Sequence edits to a minibinder against a Sphingomonas integrase

The target is an integrase from Sphingomonas, possibly a single domain of it.

Target sequence: MVSVTASTPEWARLNFTSIRRHHLGLALRWDEARRQISAALRGVVKREWIDGADHLLVETTHPDLSLRSIILRCTDALVGPARRPLTPRLLMAALSITNKERLRWTKDGRLPRSGSVTIRAAHPVSVSTYGVDTVAELVADPSIIAAWRRADASAERQATG

Starting binder sequence: MRISEEPADPELAAELKRRFGLPNNFRLANFVNDYVEVRRDGELGRKFRQIWGVTPERLALIEEYVEAAAA

Modelled complex:
Amino acid sequence: MVSVTASTPEWARLNFTSIRRHHLGLALRWDEARRQISAALRGVVKREWIDGADHLLVETTHPDLSLRSIILRCTDALVGPARRPLTPRLLMAALSITNKERLRWTKDGRLPRSGSVTIRAAHPVSVSTYGVDTVAELVADPSIIAAWRRADASAERQATG
Amino acid sequence: MRISEEPADPELAAELKRRFGLPNNFRLANFVNDYVEVRRDGELGRKFRQIWGVTPERLALIEEYVEAAAA
């Protein structure tokens, strides 16, 4: 979660380093997460991102907003980027897998989809999306992907005809 | 009274890390202490559960770990 690393009567310093590093959805989408936090505080309190954009200085002089309320606004802004299903590009980056592997494992059900999104261009295209929690479990246990790769290699050897 | 060393139940700690996508070398104390700190605050507790995808199954796992660490 967010920790308070410094506080004066005028300003507090909020530290997001741990949640950025350890929550997969936020690690992959931190620029978006920062924009959501900034939007949640716009017109309410002054703020400034510091120290590699992992720390936020917030003004604490607002008579109607406690530091707890500011932290709640920041935390609420993180829910979207934390939970939104991953696109194929983000999933492949997270797992270090190829597009061929993603398509194969999605088709055969090893890699479950959570849904799809339509990309609007000259021609609308629907692409699979993947649940953050499912992908995070795969990131944490690399033996699963390794086992899928071994199974595929074995199947290719048997298909030599 | 915070325990900062390895937990008494390393299998439970490993399972908790796996279920939450945390690396094996992650010091779980920070995550669990964050949970313990916010679980009685209704709004912060809800946001913690939303962000980390805490289903009833995952909640039971966190609470089992907290109980084991308190023993």

All structures and outcomes described here are computational predictions, untested by experiment.

The first candidate makes the edits K17E and R18P in helix 1 of the starting binder, and ranks far worse. Originally, binder K17 has no stable partner and R18 only grazes target E137 and D141; after the edits, the binder cannot be placed reliably. Proline may disrupt the helix, although the charge reversal could also contribute. The starting binder remains the parent sequence, meaning the best design so far, from which each candidate is made.

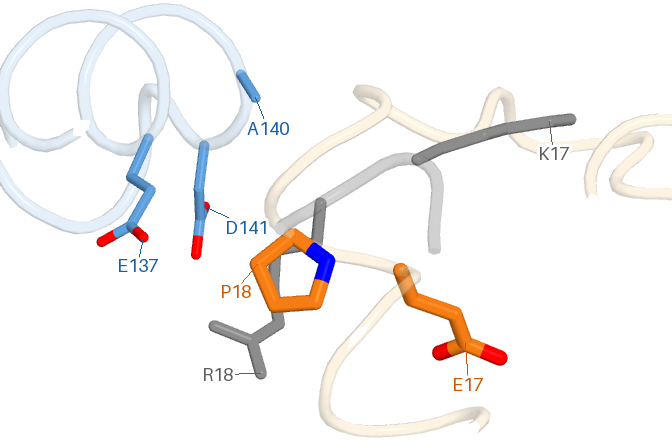
Binder edits R18P and K17E with target E137, A140 and D141, showing old side chains in gray, new ones in orange and target residues in blue. Dashes in these pictures mark polar contacts in a single prediction; only those that persist from model to model count as bonds in the text.

Combining R18F with D34F greatly reduces predicted binding. In the parent sequence, D34 in helix 2 forms a hydrogen bond with the backbone of target M1, which a phenylalanine side chain cannot do. No dependable complex emerges, so the effect of losing that bond cannot be separated from that of replacing charged residues with bulky rings. Neither edit is kept.

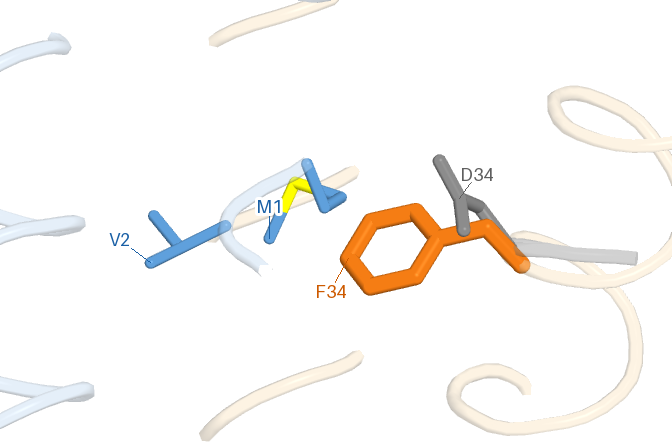
Binder edit D34F, overlaid on the parent pose, with target M1 and V2.

With R19H and R27Y, the candidate outperforms the parent sequence in silico. Binder R27 in helix 2 has no consistent contact, whereas Y27 hydrogen-bonds to target R21 and rests against target H22. Binder position 19 merely brushes target E137 with either side chain. The tyrosine, offering both a ring and a polar group, is the likelier source of the gain, though it is not tested alone. Binder F26 and R58 lose their packing against target H22 and D133, respectively, but both edits are carried forward.

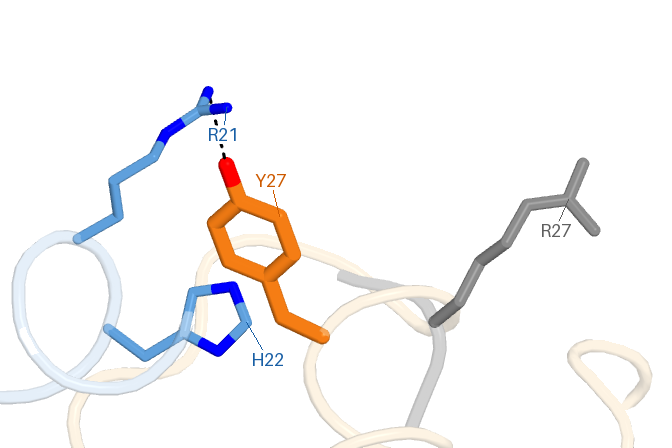
Binder edit R27Y beside target R21 and H22.

The edits Y27W and D34L make the modelled interaction weaker. Binder W27 lies against target S18 and H22 and hydrogen-bonds to H22, giving up the tyrosine's bond to target R21. Binder L34 still touches target M1 but cannot bond to its backbone. Either change in polar contacts could be responsible, and the parent sequence is retained.

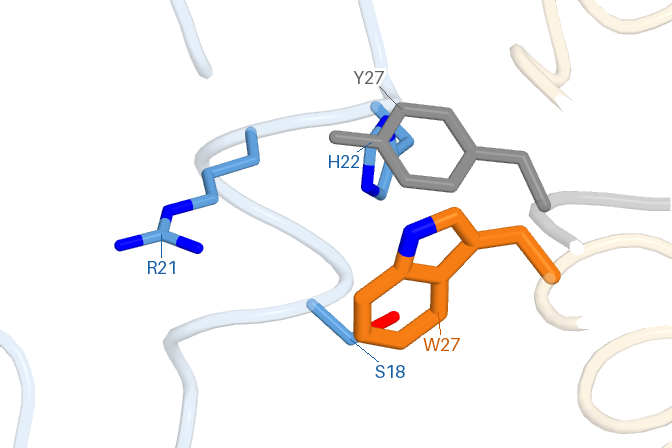
Binder edit Y27W with target S18, R21 and H22.

A candidate bearing F48M and I51E, both in helix 3, is far inferior by the score and has no reliable binding geometry. In the parent sequence, F48 contacts target M1, while I51 sits against target H23, V79 and A82 and makes backbone hydrogen bonds to target H23 and R83. Placing a carboxylate in this largely nonpolar patch is probably costly, though F48M may share the blame. Both edits are dropped.

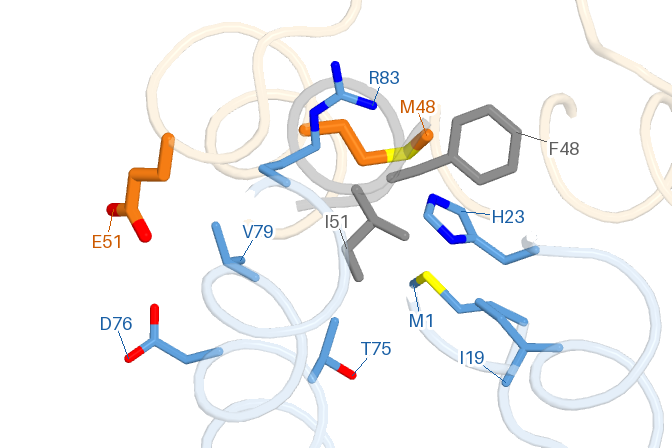
Binder edits I51E and F48M, overlaid on the parent pose, with target residues including M1, H23, V79 and R83.

Pairing K47Q with F48M sharply reduces predicted binding. Binder K47 lies along target T75 and D76 and forms a salt bridge with D76. Q47 loses the bridge but hydrogen-bonds to target T75 and the backbone of target L72, and binder M48 keeps the contact with target M1. These contacts do not readily explain so large a decline, and they show that added hydrogen bonds need not improve a design. The parent sequence stands.

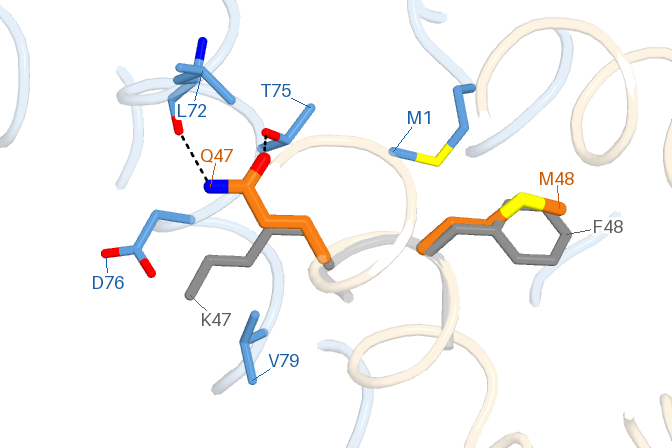
Binder edits K47Q and F48M with target M1, L72, T75, D76 and V79.

The single edit P23L ranks better. Binder P23, in the loop between helices 1 and 2, makes no lasting contact, whereas leucine reaches target V139. The gain belongs to this edit, and plausibly comes from the meeting of aliphatic side chains, although removing proline may also let the loop adjust. L23 joins the parent sequence.

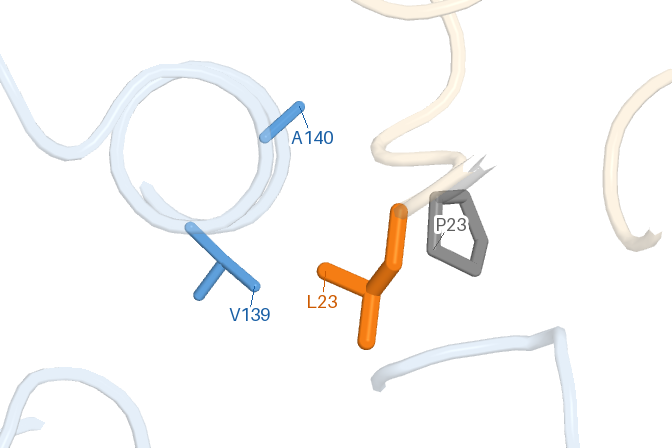
Binder edit P23L near target V139 and A140.

When N30T and K47L are introduced together, predicted binding is improved. Binder T30 in helix 2 touches target H22, as asparagine does. Binder L47 gives up the salt bridge to target D76 and lies against both T75 and D76, while binder E43 loses its salt bridge to target R68. Those charge pairs are evidently dispensable here. Leucine may cover this face of the target helix better than lysine, but its contribution cannot be separated from that of T30. Both edits are kept.

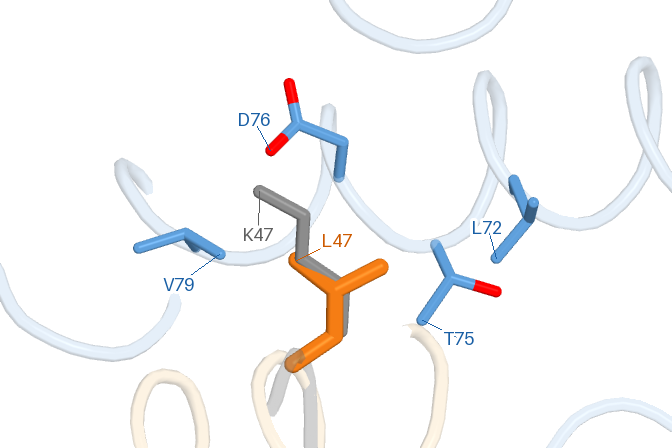
Binder edit K47L with target L72, T75, D76 and V79.

The candidate with G21K and F48Q underperforms by a wide margin in silico. Binder G21, in a loop, only skims target H22, A136 and A140, while K21 contacts target V139. Binder Q48 stays against target M1, but binder W52 loses its contact with target I19. The loop may need glycine's backbone freedom, or a polar amide may be a poor substitute for a ring beside methionine. The edits are discarded.

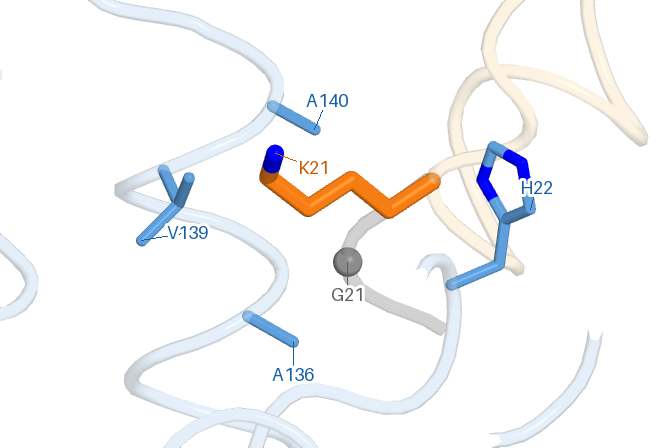
Binder edit G21K with target H22, A136, V139 and A140.

W52Y together with R58H weakens the modelled interaction. Binder W52 in helix 3 spans target I19, H22 and H23 and makes a backbone hydrogen bond to target R83; the smaller tyrosine retains only H23. Binder I51 takes over the I19 and R83 contacts but leaves target L78. In helix 4, binder H58 fails to replace the arginine's salt bridge to target D133. Either loss could account for the result, and neither edit is adopted.

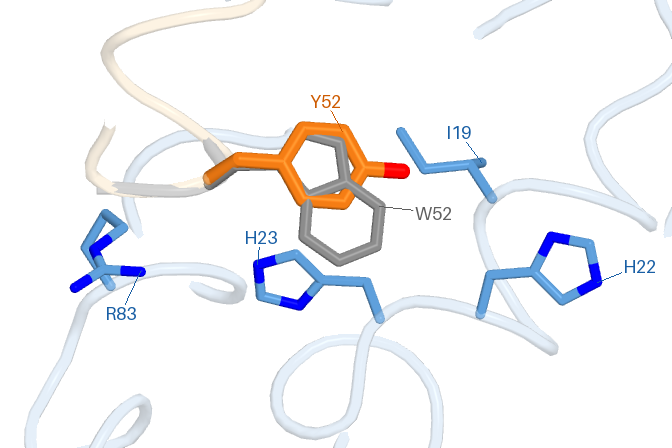
Binder edit W52Y with target I19, H22, H23 and R83.

After D34N and Q50D, predicted binding is essentially unchanged. Binder N34 preserves the hydrogen bond to the backbone of target M1, though not the packing against it, and binder D50 touches target V79 as glutamine does. Binder I51 loses contact with target A82. The result suggests that a negative charge is not required at binder position 34. With no gain, the parent sequence stays as it is.

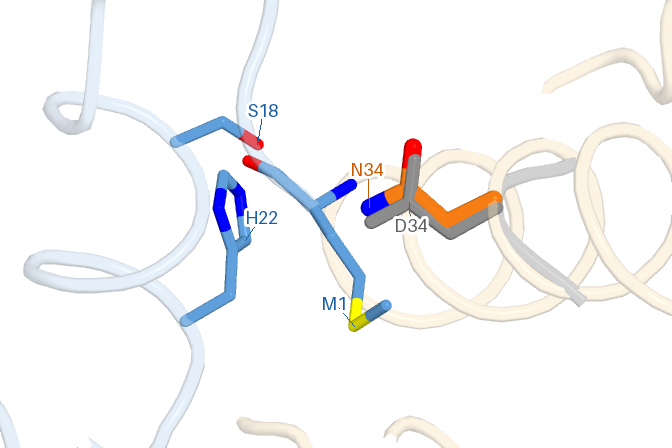
Binder edit D34N with target M1, S18 and H22.

The adjacent edits Q50A and I51H rank far worse, leaving the binder's placement uncertain. In the parent sequence, Q50 touches target V79, and I51 nestles among target L78, V79 and A82. A flat, polar imidazole probably fits that aliphatic patch poorly. Since binder position 50 accepts aspartate in the preceding candidate, I51H is the stronger suspect, although an effect of alanine is not excluded. Neither is retained.

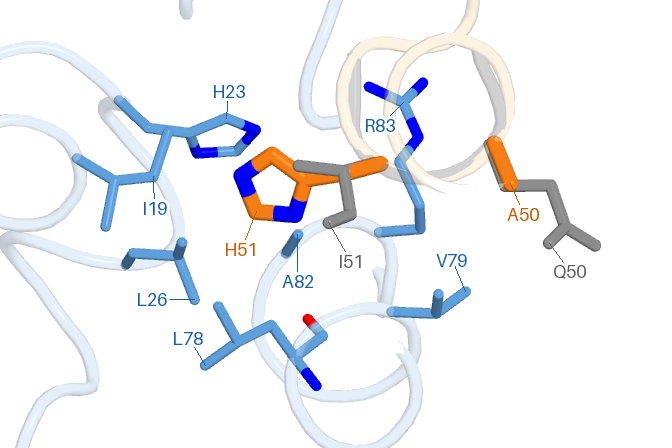
Binder edits I51H and Q50A, overlaid on the parent pose, with target residues including H23, L78, V79 and A82.

With F31I and D41E, the modelled interaction gets much weaker. Binder D41, in the loop before helix 3, forms a salt bridge with target R68 that E41 does not maintain despite its identical charge. Binder I31 loses the phenylalanine's marginal contact with target H22. Farther away, binder I51 gains a backbone hydrogen bond to target R83 but leaves L78, and binder W52 leaves target I19. Side-chain length may matter in the loop, or F31 may support the binder's own fold. The candidate is set aside.

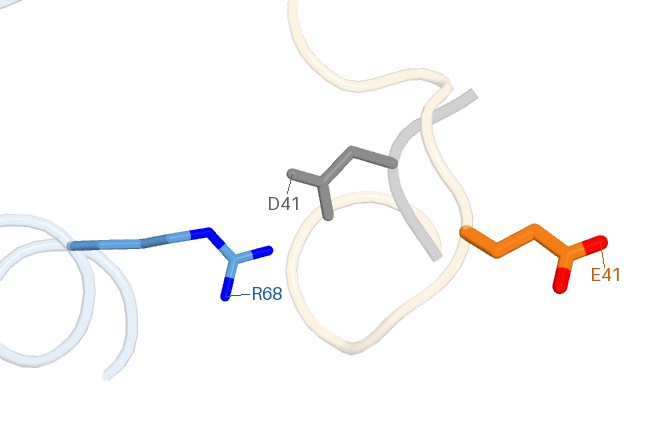
Binder edit D41E beside target R68.

The loop edits L22T and L23V give a candidate that is greatly inferior by the score, with no well-defined complex. In the parent sequence, L22 lightly contacts target H22 and A140, and L23 meets target V139. Both replacements are shorter and branch close to the backbone, which could limit their reach or alter the shape of the loop. Both leucines stay.

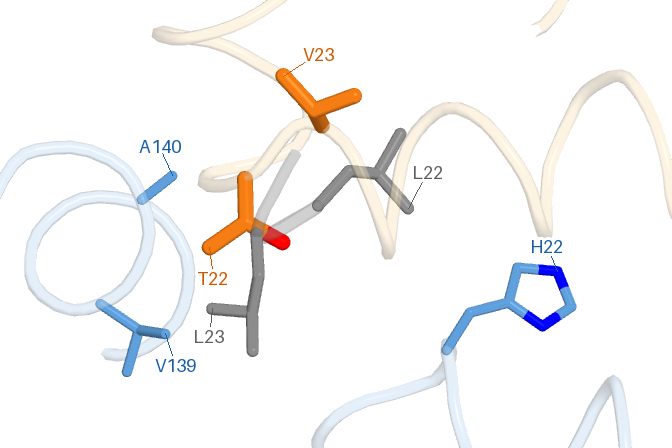
Binder edits L22T and L23V, overlaid on the parent pose, with target H22, V139 and A140.

Introducing K17P and R58Y strongly reduces predicted binding, and no trustworthy arrangement of the chains results. Binder K17 only grazes target A140, so proline is more likely to act by disturbing helix 1 than by removing a contact. Tyrosine, meanwhile, cannot reproduce the salt bridge from binder R58 to target D133. The two possible causes are not separated, and the edits are rejected.

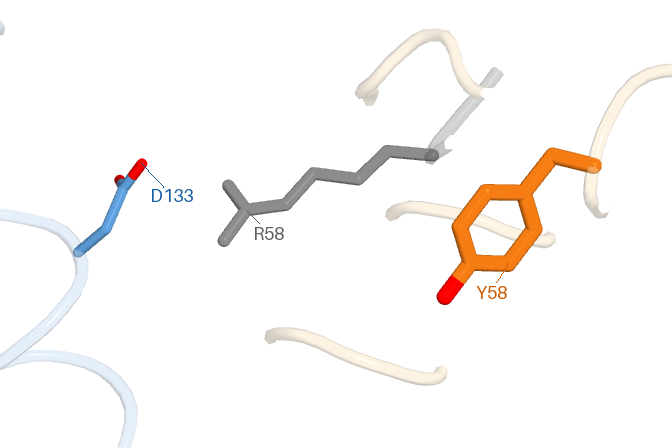
Binder edit R58Y, overlaid on the parent pose, with target D133.

On its own, I51L ranks about level with the parent sequence. Leucine keeps the backbone hydrogen bond to target H23 and the contacts with target L78 and V79, while exchanging target A82 for M1. Set against the candidates containing glutamate or histidine here, this suggests that aliphatic character matters more than exact branching. I51 is retained.

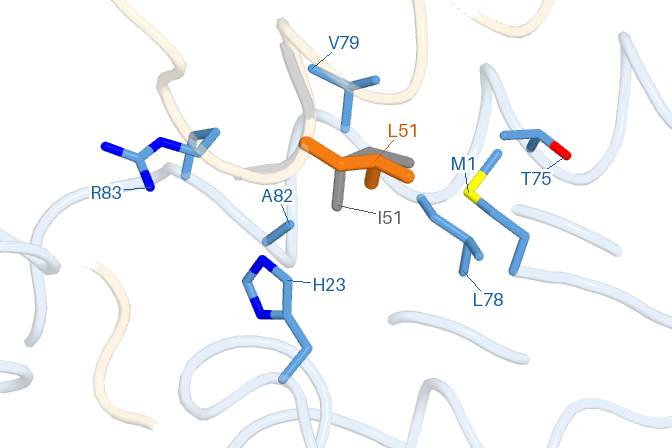
Binder edit I51L with target residues including M1, H23, L78, V79 and A82.

The aromatic exchanges Y27W and W52F underperform in silico. Binder W27 touches target R21 and H22, just as Y27 does in the current parent sequence. Binder F52, however, keeps only target H23, losing I19, H22 and the backbone bond to R83. Binder I51 picks up target I19, H23 and R83 contacts and leaves L78. The resemblance to the W52Y candidate suggests that a single ring is too small for this site, though W27 may also contribute. Neither edit is kept.

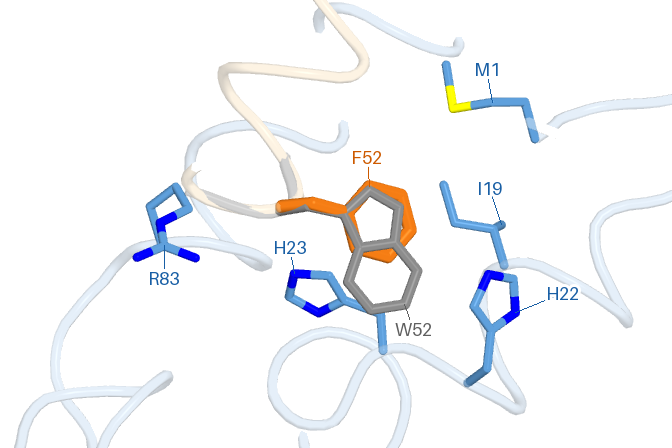
Binder edit W52F with target M1, I19, H22, H23 and R83.

When F20G is combined with L44F, the modelled interaction becomes far weaker, and the binder's position is left unresolved. In the parent sequence, L44 in helix 3 rests against target L72, while F20 in helix 1 scarcely reaches target A136. A rigid ring may be too bulky at binder position 44, or glycine may loosen helix 1 and deprive the binder of internal packing. The parent sequence is kept.

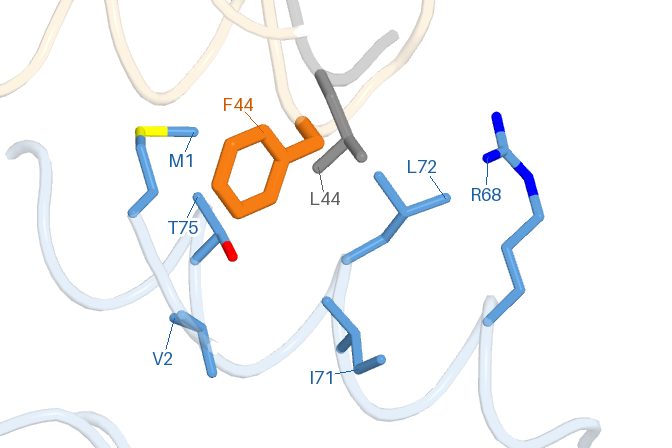
Binder edit L44F, overlaid on the parent pose, with target M1, V2, R68, I71, L72 and T75.

A candidate carrying T30V and F48M ranks worse. Binder V30 still meets target H22 and binder M48 still meets target M1, while binder L44 and I51 gain packing against target T75 and H23, respectively. The contacts do not explain the decline. Every candidate that replaces F48 falls behind, which hints that its ring matters, but each also carries another edit, here the loss of the threonine hydroxyl. Neither edit is carried forward.

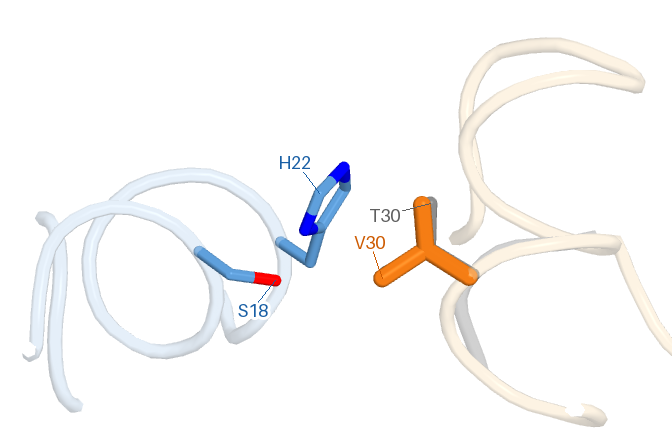
Binder edit T30V with target S18 and H22.

The best design overall carries R19H, P23L, R27Y, N30T and K47L. It ranks far better than the starting binder, and its interface is predicted with confidence.

Final binder sequence: MRISEEPADPELAAELKRHFGLLNNFYLATFVNDYVEVRRDGELGRLFRQIWGVTPERLALIEEYVEAAAA

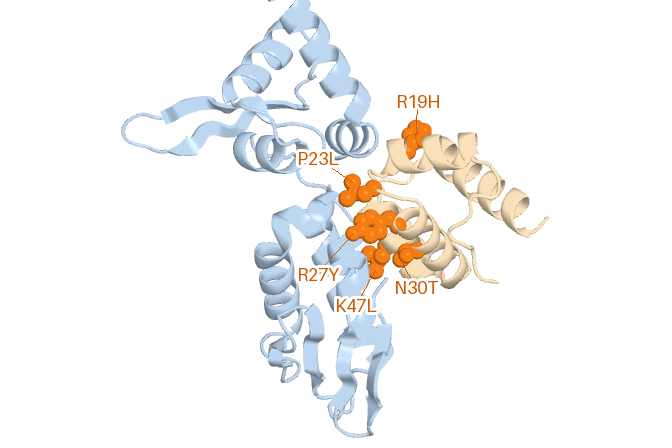
The final complex, with the target in pale blue, the binder in pale orange and the side chains that differ from the start as orange spheres.

Against this target, the predictions favor a largely nonpolar face on binder helix 3. It presents tryptophan at position 52 to target I19, H22 and H23, isoleucine or leucine at 51 to target L78 and V79, phenylalanine at 48 to target M1, and leucines at 44 and 47 to target L72, T75 and D76. Beyond this helix, leucine at binder position 23, against target V139, is the only gain traced to a single edit. Tyrosine at 27 and threonine at 30, both beside target H22, each enter as part of a favorable pair. The favored polar groups on the binder are aspartate or asparagine at 34 for the backbone of target M1, aspartate at 41 for target R68, and arginine at 58 for target D133.

The predictions disfavor proline in binder helix 1, polar or charged side chains at position 51, smaller rings at 52, tryptophan at 27, replacement of F48, and shorter side chains in place of the loop leucines at 22 and 23. These cautions come from paired edits, so they mark likely risks rather than isolated effects.